Biochemist: The target is DesR, a bacterial transcriptional regulatory protein, and the sequence here may be only one of its domains. What kind of surface does the binder cover?

Structural biologist: A mixed one. Target helices supply leucine, glutamine, tyrosine and several arginines, while neighbouring loops add an aspartate, some small and polar residues and another tyrosine. The binder, a 75-residue minibinder, lays its first two helices across this patch. Every structure and every verdict on binding we discuss is computed, and none has been measured in an experiment.

Biochemist: Here are the two starting sequences.
Target, DesR: MPLRVFLVEDNPAIRERLIESLTATGSIDVVGHAETERQAVEALSDGSWDAVLLDLQLKQGTGLGVLRAIAPSRPLGAKILVLTTYAIPQYRDRSLALGADAFFDKSQEYERAVDMLSELARSRSAPA
Starting binder: QSLLERAESALGETMVLPRKEKDPKIKAEVLELVARVVNLMGEYDAAGNDPGRKREIGKKLLEVAEKAKEVAKRN

This is the structural model for those sequences.
């Protein structure tokens, strides 16, 4: 079964690039996206996701607000990866404290974030 | 609307505004204020059940968050 990834990313060009990168191997399904904090919290509340790739800078609200809302009640085993342009140490520390599993600088670590999700998808689809 | 919600809203508005190219000094000032806001949000949460401390941190949090938004609006 493909890994269900939700994108919280308000830049359409970056979102399209992420979709292409993530779905290239067929092991990831991008199940939706949001451009604002409210949209993201609403969409992620039903638990129909295995991982979220989360930008802290959003069209309205912030990804820190999304993290605060979704991390305490995330689906079992679900992963929250931050991928953001404003990768200051305070954002990293706060994101991890709120329950993020990883933090990536979009300008320097885009490929690492994609690689982590791809590895997660492979490890979850590997039968015993 | 809670103090955290108001500060979060101001932070979000701040982060949208610097999408265009800006003076590097303004960008640096905005990021420094954003860092202060994020640290204060952590302090607010860490204050737990101390309403006096939460009130003190919350007032500062909102003040700094609104300052960050003001600076980010400059051209």
């Amino acid at each position: 079964m493909p890994l269900r990834v939700f994108l919280v990313e308000d830049n359409p060009a970056i979102r399209e690039r992420l979709i292409e990168s993530l779905t290239a191997t067929g092991s990831i399904d991008v199940v939706g996206h949001a451009e604002t904090e409210r949209q993201a919290v609403e969409a992620l509340s039903d638990g129909s996701w295995d991982a979220v790739l989360l930008d802290l800078q959003l069209k309205q609200g912030t990804g820190l607000g999304v993290l605060r809302a979704i991390a305490p009640s995330r689906p079992l085993g679900a992963k929250i990866l931050v991928l953001t342009t404003y990768a200051i140490p305070q954002y990293r520390d706060r994101s991890l404290a709120l329950g993020a599993d990883a933090f990536f600088d979009k300008s320097q670590e885009y490929e690492r974030a994609v690689d982590m999700l791809s590895e997660l998808a492979r490890s979850r689809s590997a039968p015993a | 609307q809670s103090l955290l919600e108001r500060a979060e809203s101001a932070l979000g508005e701040t982060m949208v505004l610097p999408r265009k190219e800006k003076d590097p000094k303004i960008k640096a000032e905005v990021l420094e204020l954003v860092a202060r806001v994020v640290n204060l949000m952590g302090e607010y949460d860490a204050a737990g059940n101390d309403p006096g401390r939460k009130r003190e941190i919350g007032k500062k949090l909102l003040e700094v968050a609104e300052k960050a938004k003001e600076v980010a609006k400059r051209n």
How does that binder sit before anything changes?

Structural biologist: In the modelled complex, helix 1 of the binder runs Glu8, Leu11, Met15 and Arg19 along the target. Glu8 pairs with the target's Arg68 but also lies near its Glu37, a like charge. Helix 2 presents Leu31, Val34, Ala35, Val38 and Asp45. This starting design is the first incumbent.

Biochemist: Take V38Y first, in the middle of helix 2. How does this variant compare with the starting design?

Structural biologist: It underperforms the incumbent in silico. Val38 rests against the target's Gln90, Tyr91 and Arg94. The model gives no dependable placement for Tyr38, so its new contacts can't be read. A likely reason is size: the large, hydroxyl-bearing ring may not suit a place that a compact valine fills. The starting design stays the incumbent.

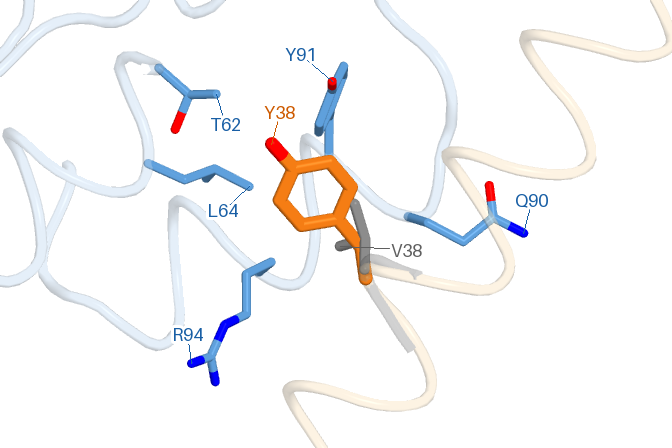
V38Y, with the variant laid onto the earlier design's pose: the old side chain is gray, the new one orange, and target residues Thr62, Leu64, Gln90, Tyr91 and Arg94 are blue. In every panel, a dashed line is a polar contact in that particular model; the text goes by what most predictions agree on, which may be fewer bonds.

Biochemist: Now M15E, on helix 1, tested on that same starting design.

Structural biologist: The mutation is predicted to impair binding. Met15 lies against the target's Gln57, Tyr86 and Tyr91, and its backbone hydrogen-bonds to Gln57. With Glu15 the pose is too uncertain to interpret. Replacing a greasy side chain with a charged one beside two tyrosines probably costs nonpolar contact. The incumbent is unchanged.

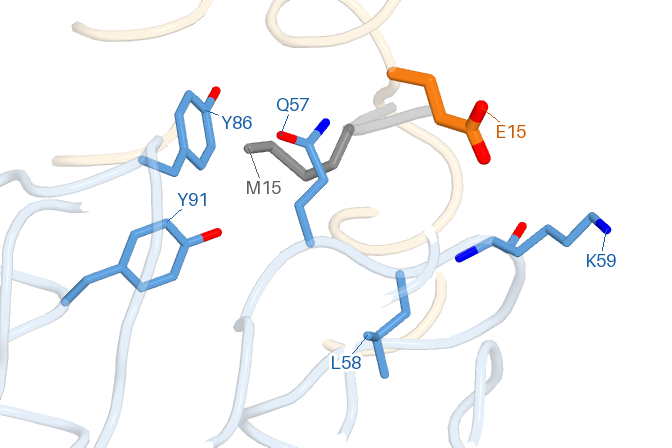
M15E in close-up, with target residues Gln57, Leu58, Lys59, Tyr86 and Tyr91.

Biochemist: One turn earlier on helix 1 comes L11T. What does the model say?

Structural biologist: Computed binding goes down. Leu11 sits against the target's Thr62, and Thr11 has no reliably predicted position there. Threonine is smaller and more polar than leucine, so a loss of nonpolar contact is a reasonable inference. The starting design remains the one to beat.

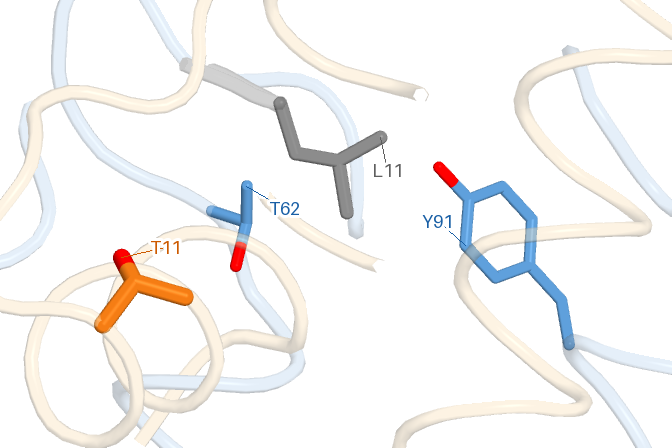
L11T, with the variant laid onto the earlier design's pose, beside target residues Thr62 and Tyr91.

Biochemist: Next is P18F, near the end of helix 1.

Structural biologist: This variant strongly outperforms the incumbent in silico. Pro18 only grazes the target's Tyr86, whereas Phe18 lies firmly against it. An aromatic ring facing a tyrosine is a plausible source of the gain. Elsewhere, the binder's Asp45 adds a salt bridge with the target's Arg68 to the one it has with Arg94, while Met15 gives up its contact with Tyr91. P18F is carried forward as the new incumbent.

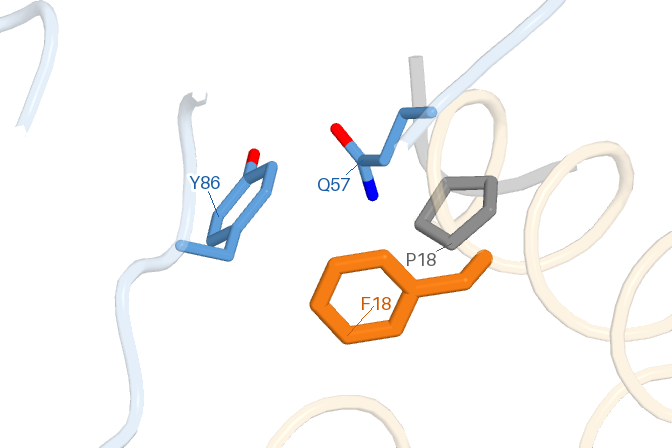
P18F in close-up, with target residues Gln57 and Tyr86.

Biochemist: On top of P18F, consider a paired variant: L11F on helix 1 and G42D on helix 2.

Structural biologist: Together they are predicted to be very harmful. That is surprising from the contacts alone. Phe11 keeps Thr62 and adds the target's Tyr91. Asp42 forms a salt bridge with Arg94, which Gly42 merely brushes, and the binder's Met41 also comes to rest on Arg94. More contacts, then, but a much worse prediction. The contacts don't explain it, and the pair can't tell us which mutation is at fault. P18F stays the incumbent.

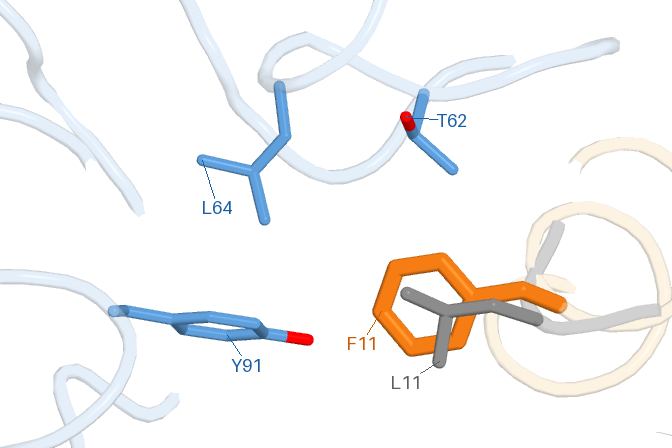
L11F in close-up, with target residues Thr62, Leu64 and Tyr91.

Biochemist: Another pair, both on helix 1: E8Q and F18V.

Structural biologist: The combination is expected to reduce affinity by a large margin. Glu8 has a salt bridge with the target's Arg68. Gln8 has only light contacts, with Glu37, Thr62, Leu64, Gly65 and Arg68. Val18 still reaches Tyr86, though without an aromatic ring. The binder's Asp45 also loses its salt bridge with Arg94. The loss of Glu8's charge may well contribute, but the two mutations aren't separated. The incumbent holds.

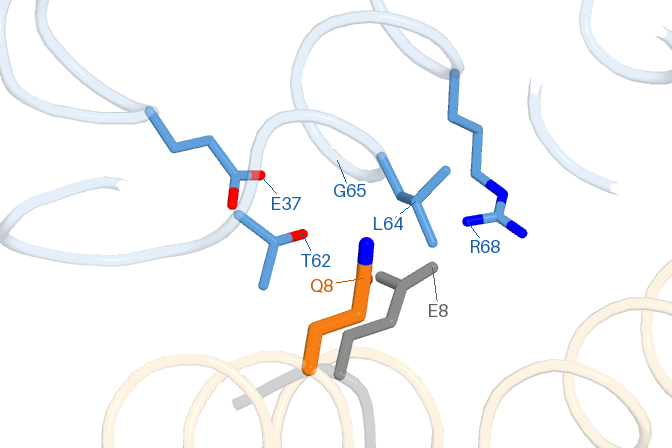
E8Q in close-up, with target residues Glu37, Thr62, Leu64, Gly65 and Arg68.

Biochemist: Back to position 11, this time with L11Y alone.

Structural biologist: It is predicted to be harmful. Like Leu11, Tyr11 lies against the target's Thr62, and it reaches Leu64 as well. The extra contact brings no predicted benefit. Perhaps the larger, more polar side chain fits less well than leucine, but the contacts themselves don't show why. P18F is still the incumbent.

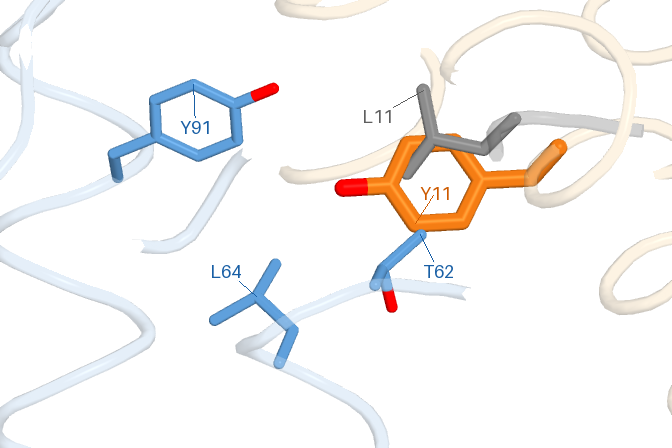
L11Y in close-up, with target residues Thr62, Leu64 and Tyr91.

Biochemist: What about R19Y, just after Phe18 on helix 1?

Structural biologist: The variant falls far behind the incumbent in silico. Arg19 makes a salt bridge with the target's Asp10. Tyr19 can't replace that charge pair, and it has only a slight contact with Thr85. Losing the positive charge opposite an aspartate is the simplest reading. No change to the incumbent.

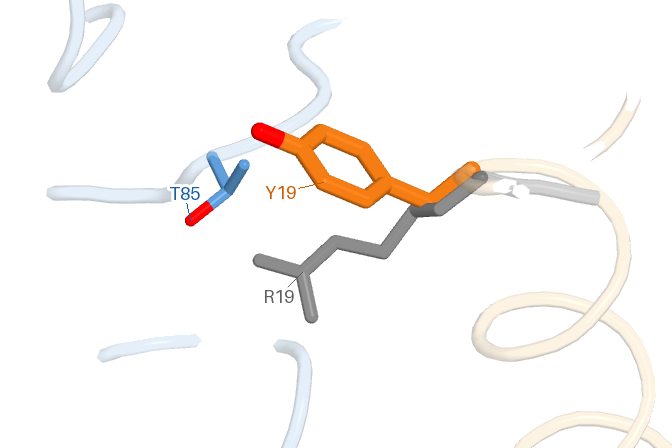
R19Y, with the old binder laid onto the new pose, beside target residue Thr85.

Biochemist: Helix 2 again, with two mutations at once: V34S and M41L.

Structural biologist: Computed binding goes down sharply. Val34 rests against the target's Tyr91, while Ser34 scarcely meets it. Leu41 has slight contacts with Arg68 and Arg94, where Met41 has one with Arg94 alone. Other residues partly compensate: Met15 gains Thr62 and Tyr91, and Leu31 gains Ile88. A small polar serine facing a tyrosine probably gives up useful nonpolar contact, though M41L may share the blame. The P18F design stays in place.

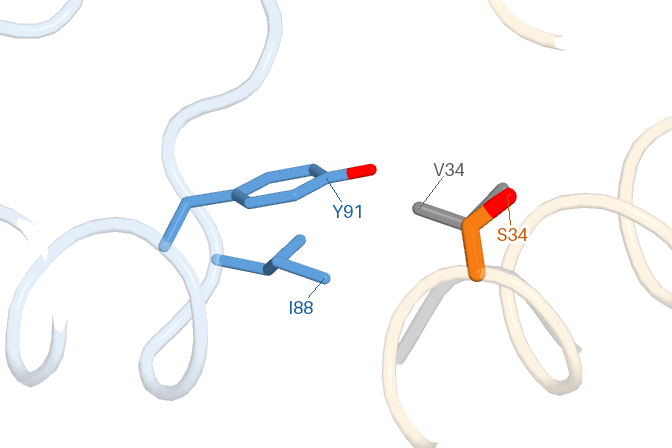
V34S in close-up, with target residues Ile88 and Tyr91.

Biochemist: A35T and D45N come together, also on helix 2.

Structural biologist: As a pair they are predicted to impair binding badly. In the incumbent, Ala35 lies against the target's Gln90, and Asp45 has salt bridges with Arg68 and Arg94. Neither Thr35 nor Asn45 is placed reliably enough to read its contacts. Asparagine has no negative charge to offer those arginines, which may explain part of the drop. How much belongs to A35T is unknown. The incumbent remains P18F.

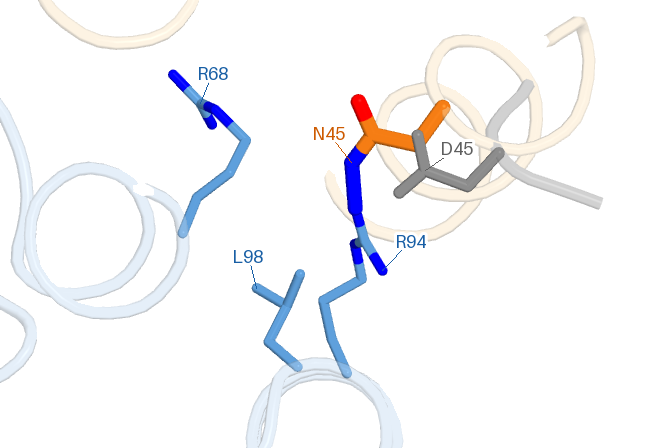
D45N in close-up, with target residues Arg68, Arg94 and Leu98.

Biochemist: Then M41Q, tested by itself.

Structural biologist: This single mutation is expected to reduce affinity strongly. Met41 has only a light contact with the target's Arg94. Gln41 keeps that and adds a light one with Leu64, so the contact list hardly hints at such a large effect. Glutamine's greater polarity may be unwelcome here, but that is a tentative inference. The incumbent is not replaced.

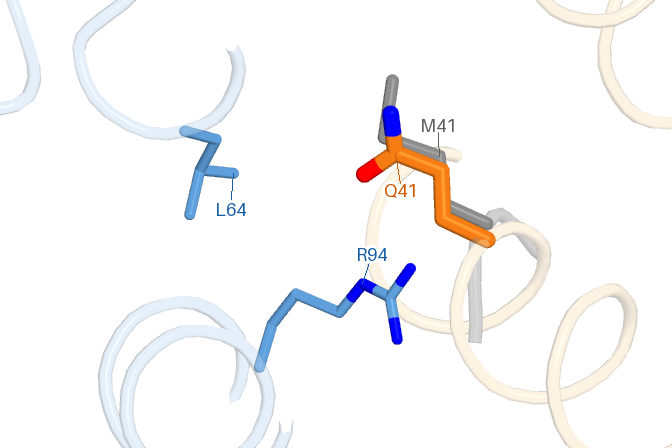
M41Q in close-up, with target residues Leu64 and Arg94.

Biochemist: Position 41 also appears in the next pair, G12Q with M41E.

Structural biologist: The double variant underperforms by a wide margin in silico. Gly12, on helix 1, lightly meets the target's Gly61 and Thr62; Gln12 shifts to slight contacts with Gln57 and Tyr86. Glu41 grazes Thr62 and Tyr91 instead of Arg94. The binder's Met15 also loses its packing against Gln57. The bulkier residue at 12 may disturb that neighbourhood, but the two mutations can't be told apart. P18F carries on as the incumbent.

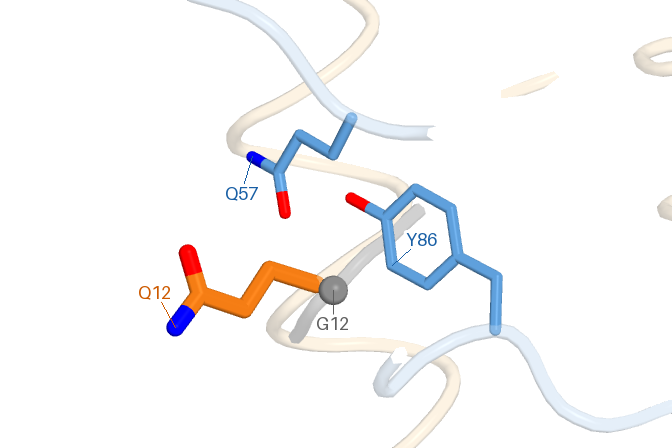
G12Q, with the old binder laid onto the new pose, beside target residues Gln57 and Tyr86.

Biochemist: How does V16P do, within helix 1?

Structural biologist: It is predicted to be harmful. Val16 has slight contacts with the target's Leu58 and Lys59, and Pro16 has the same ones. The interface contacts therefore don't account for the loss. Proline generally fits poorly inside a helix, so strain in the binder itself is a possible cause. The incumbent stands.

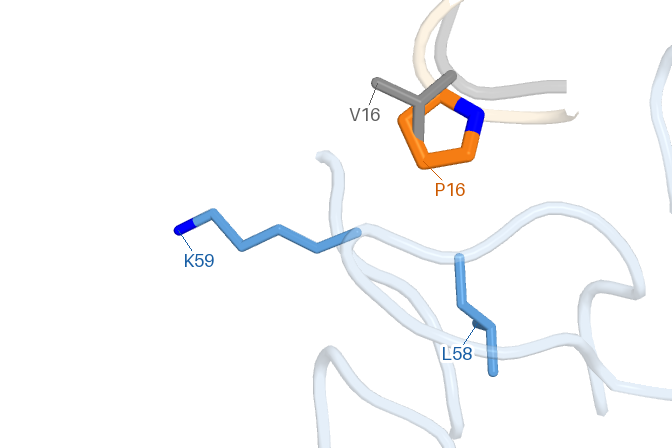
V16P in close-up, with target residues Leu58 and Lys59.

Biochemist: And A35S, without any partner mutation?

Structural biologist: Computed binding goes down here too. Ser35 still lies against the target's Gln90, as Ala35 does, and even gains a hydrogen bond to it. That bond evidently doesn't rescue the prediction. Serine's added polarity may carry a cost that the bond fails to repay. P18F is still the design to build on.

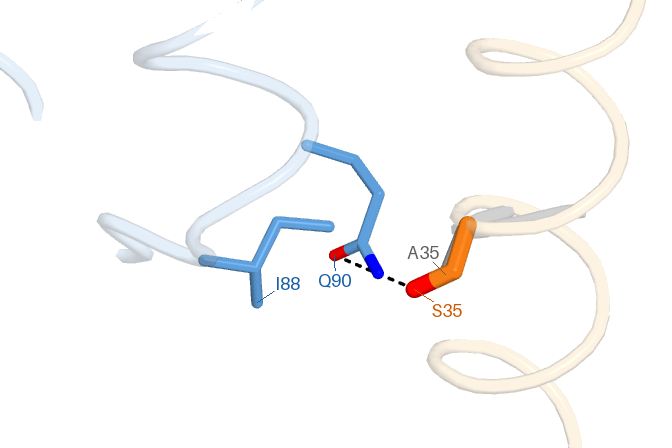
A35S in close-up, with target residues Ile88 and Gln90.

Biochemist: E21Q lies in the loop after helix 1. What happens there?

Structural biologist: The mutation is predicted to improve binding. Neither Glu21 nor Gln21 has a lasting contact with the target, so the interface offers no explanation. The swap removes a negative charge, but whether that is the cause can't be told. E21Q joins P18F in the new incumbent.

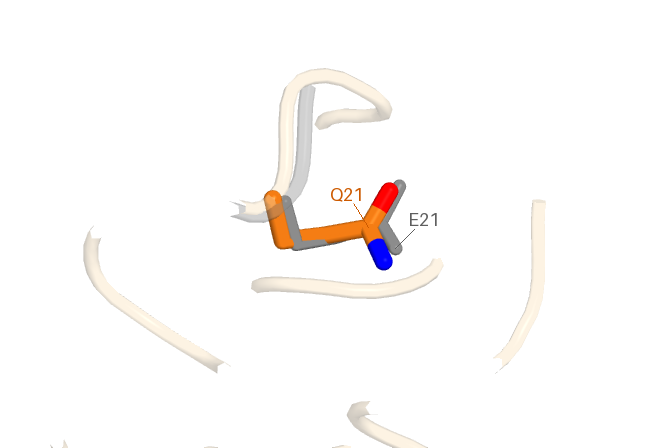
E21Q in close-up, with no target residue near enough to be drawn.

Biochemist: On that updated design, try L3Y, near the start of helix 1.

Structural biologist: It is predicted to be harmless, with binding about level with the incumbent. Leu3 has no steady contact with the target, and neither does Tyr3. A side chain away from the interface would be expected to matter little, which fits. The mutation isn't carried forward.

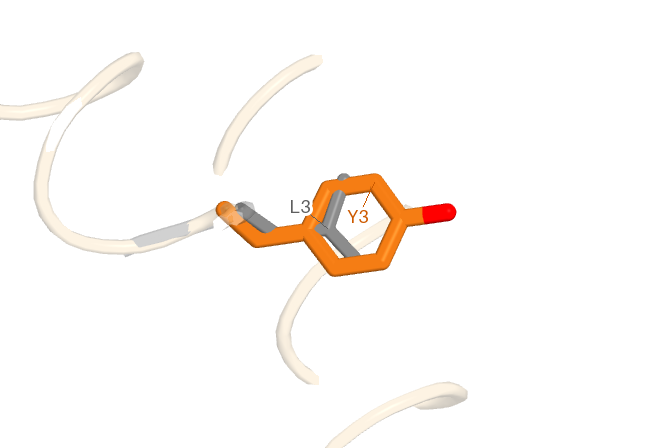
L3Y in close-up, with no target residue near enough to be drawn.

Biochemist: V16P comes up again, now with Gln21 present.

Structural biologist: Once more it underperforms in silico. Pro16 has the same faint contacts with the target's Leu58 and Lys59 as Val16. The new background doesn't alter the verdict, and a proline poorly suited to the helix remains a reasonable guess. The incumbent keeps Val16.

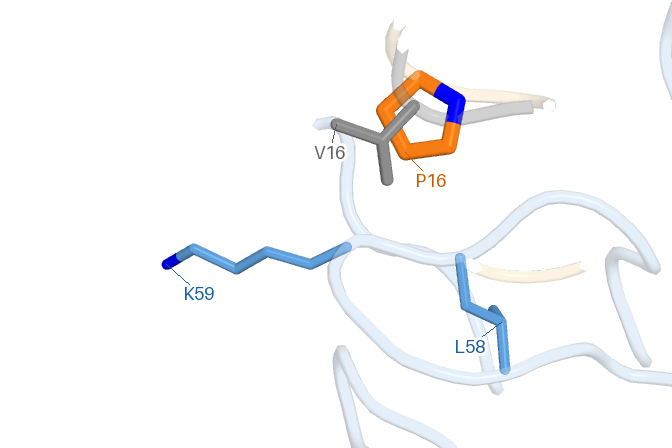
V16P in the later design, in close-up with target residues Leu58 and Lys59.

Biochemist: What does N39Y do on helix 2?

Structural biologist: Essentially nothing to predicted binding, which stays level with the incumbent. Asn39 and Tyr39 both touch the target's Gln90 only lightly. The binder's Met41 does settle against Arg94, yet no overall gain follows. The larger aromatic side chain apparently finds little extra to hold at this edge. The incumbent is kept without it.

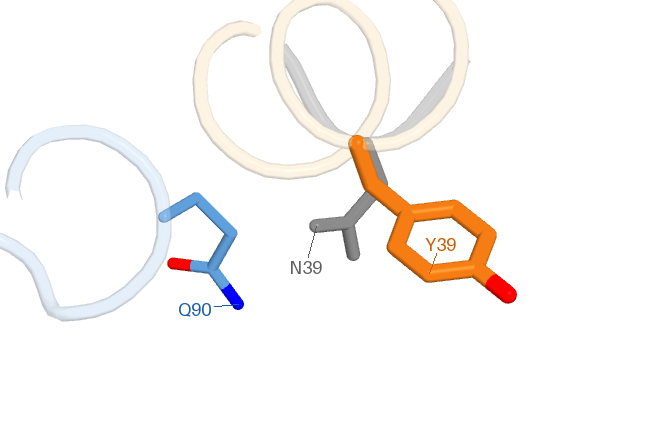
N39Y in close-up, with target residue Gln90.

Biochemist: Consider E5D on helix 1 together with V37T on helix 2.

Structural biologist: The pair is expected to enhance affinity. Glu5 has no steady partner, while Asp5 forms a salt bridge with the target's Arg68. Position 37 has no steady target contact before or after. Met41 also comes to lie against Arg94. The new charge pair is a plausible contributor, but V37T was not tested apart from it, so the credit stays shared. Both mutations enter the incumbent.

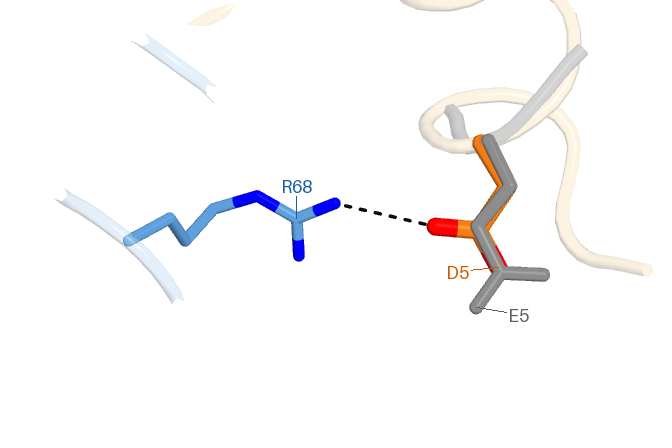
E5D in close-up, with target residue Arg68.

Biochemist: So which design finishes on top?

Structural biologist: The one carrying P18F, E21Q, E5D and V37T, which is predicted to bind far better than the starting design.
Final binder: QSLLDRAESALGETMVLFRKQKDPKIKAEVLELVARTVNLMGEYDAAGNDPGRKREIGKKLLEVAEKAKEVAKRN

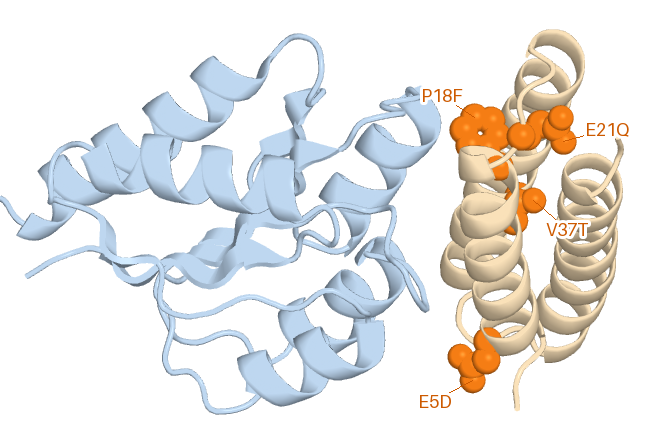
The whole final complex, with the target pale blue, the binder pale orange, and the side chains that differ from the start shown as orange spheres.

Biochemist: What does this target want from a binder, then?

Structural biologist: The predictions favor acids facing the target's arginines. In the final model, Asp5 and Glu8 pair with Arg68, Glu8 also reaches Arg94, and Asp45 pairs with Arg94. Keep acids at 8 and 45, though both were tested only within pairs. At 19, the predictions favor a positive charge for the target's Asp10; tyrosine there does much worse.

Biochemist: And the nonpolar positions?

Structural biologist: Phenylalanine at 18, against Tyr86, has the clearest support of any gain, because P18F was tested alone. Leucine at 11 is preferred over threonine and tyrosine; phenylalanine also failed there, but alongside G42D. Keep methionine at 15 rather than glutamate, and valine at 38 rather than tyrosine. Valine at 34, against Tyr91, looks preferable to serine, with the caution that M41L came along. Alanine at 35 is favored over serine, despite serine's extra hydrogen bond. Methionine at 41 is worth keeping: glutamine alone is strongly unfavorable, and the leucine and glutamate variants, each in a pair, also do poorly.

Biochemist: What should a designer avoid?

Structural biologist: Avoid proline at 16, and don't assume that more contacts mean better predicted binding. L11Y and the L11F pair both gain contacts and lose ground. Away from the interface, L3Y is neutral while E21Q helps for no visible reason, so such positions deserve testing without a confident story attached.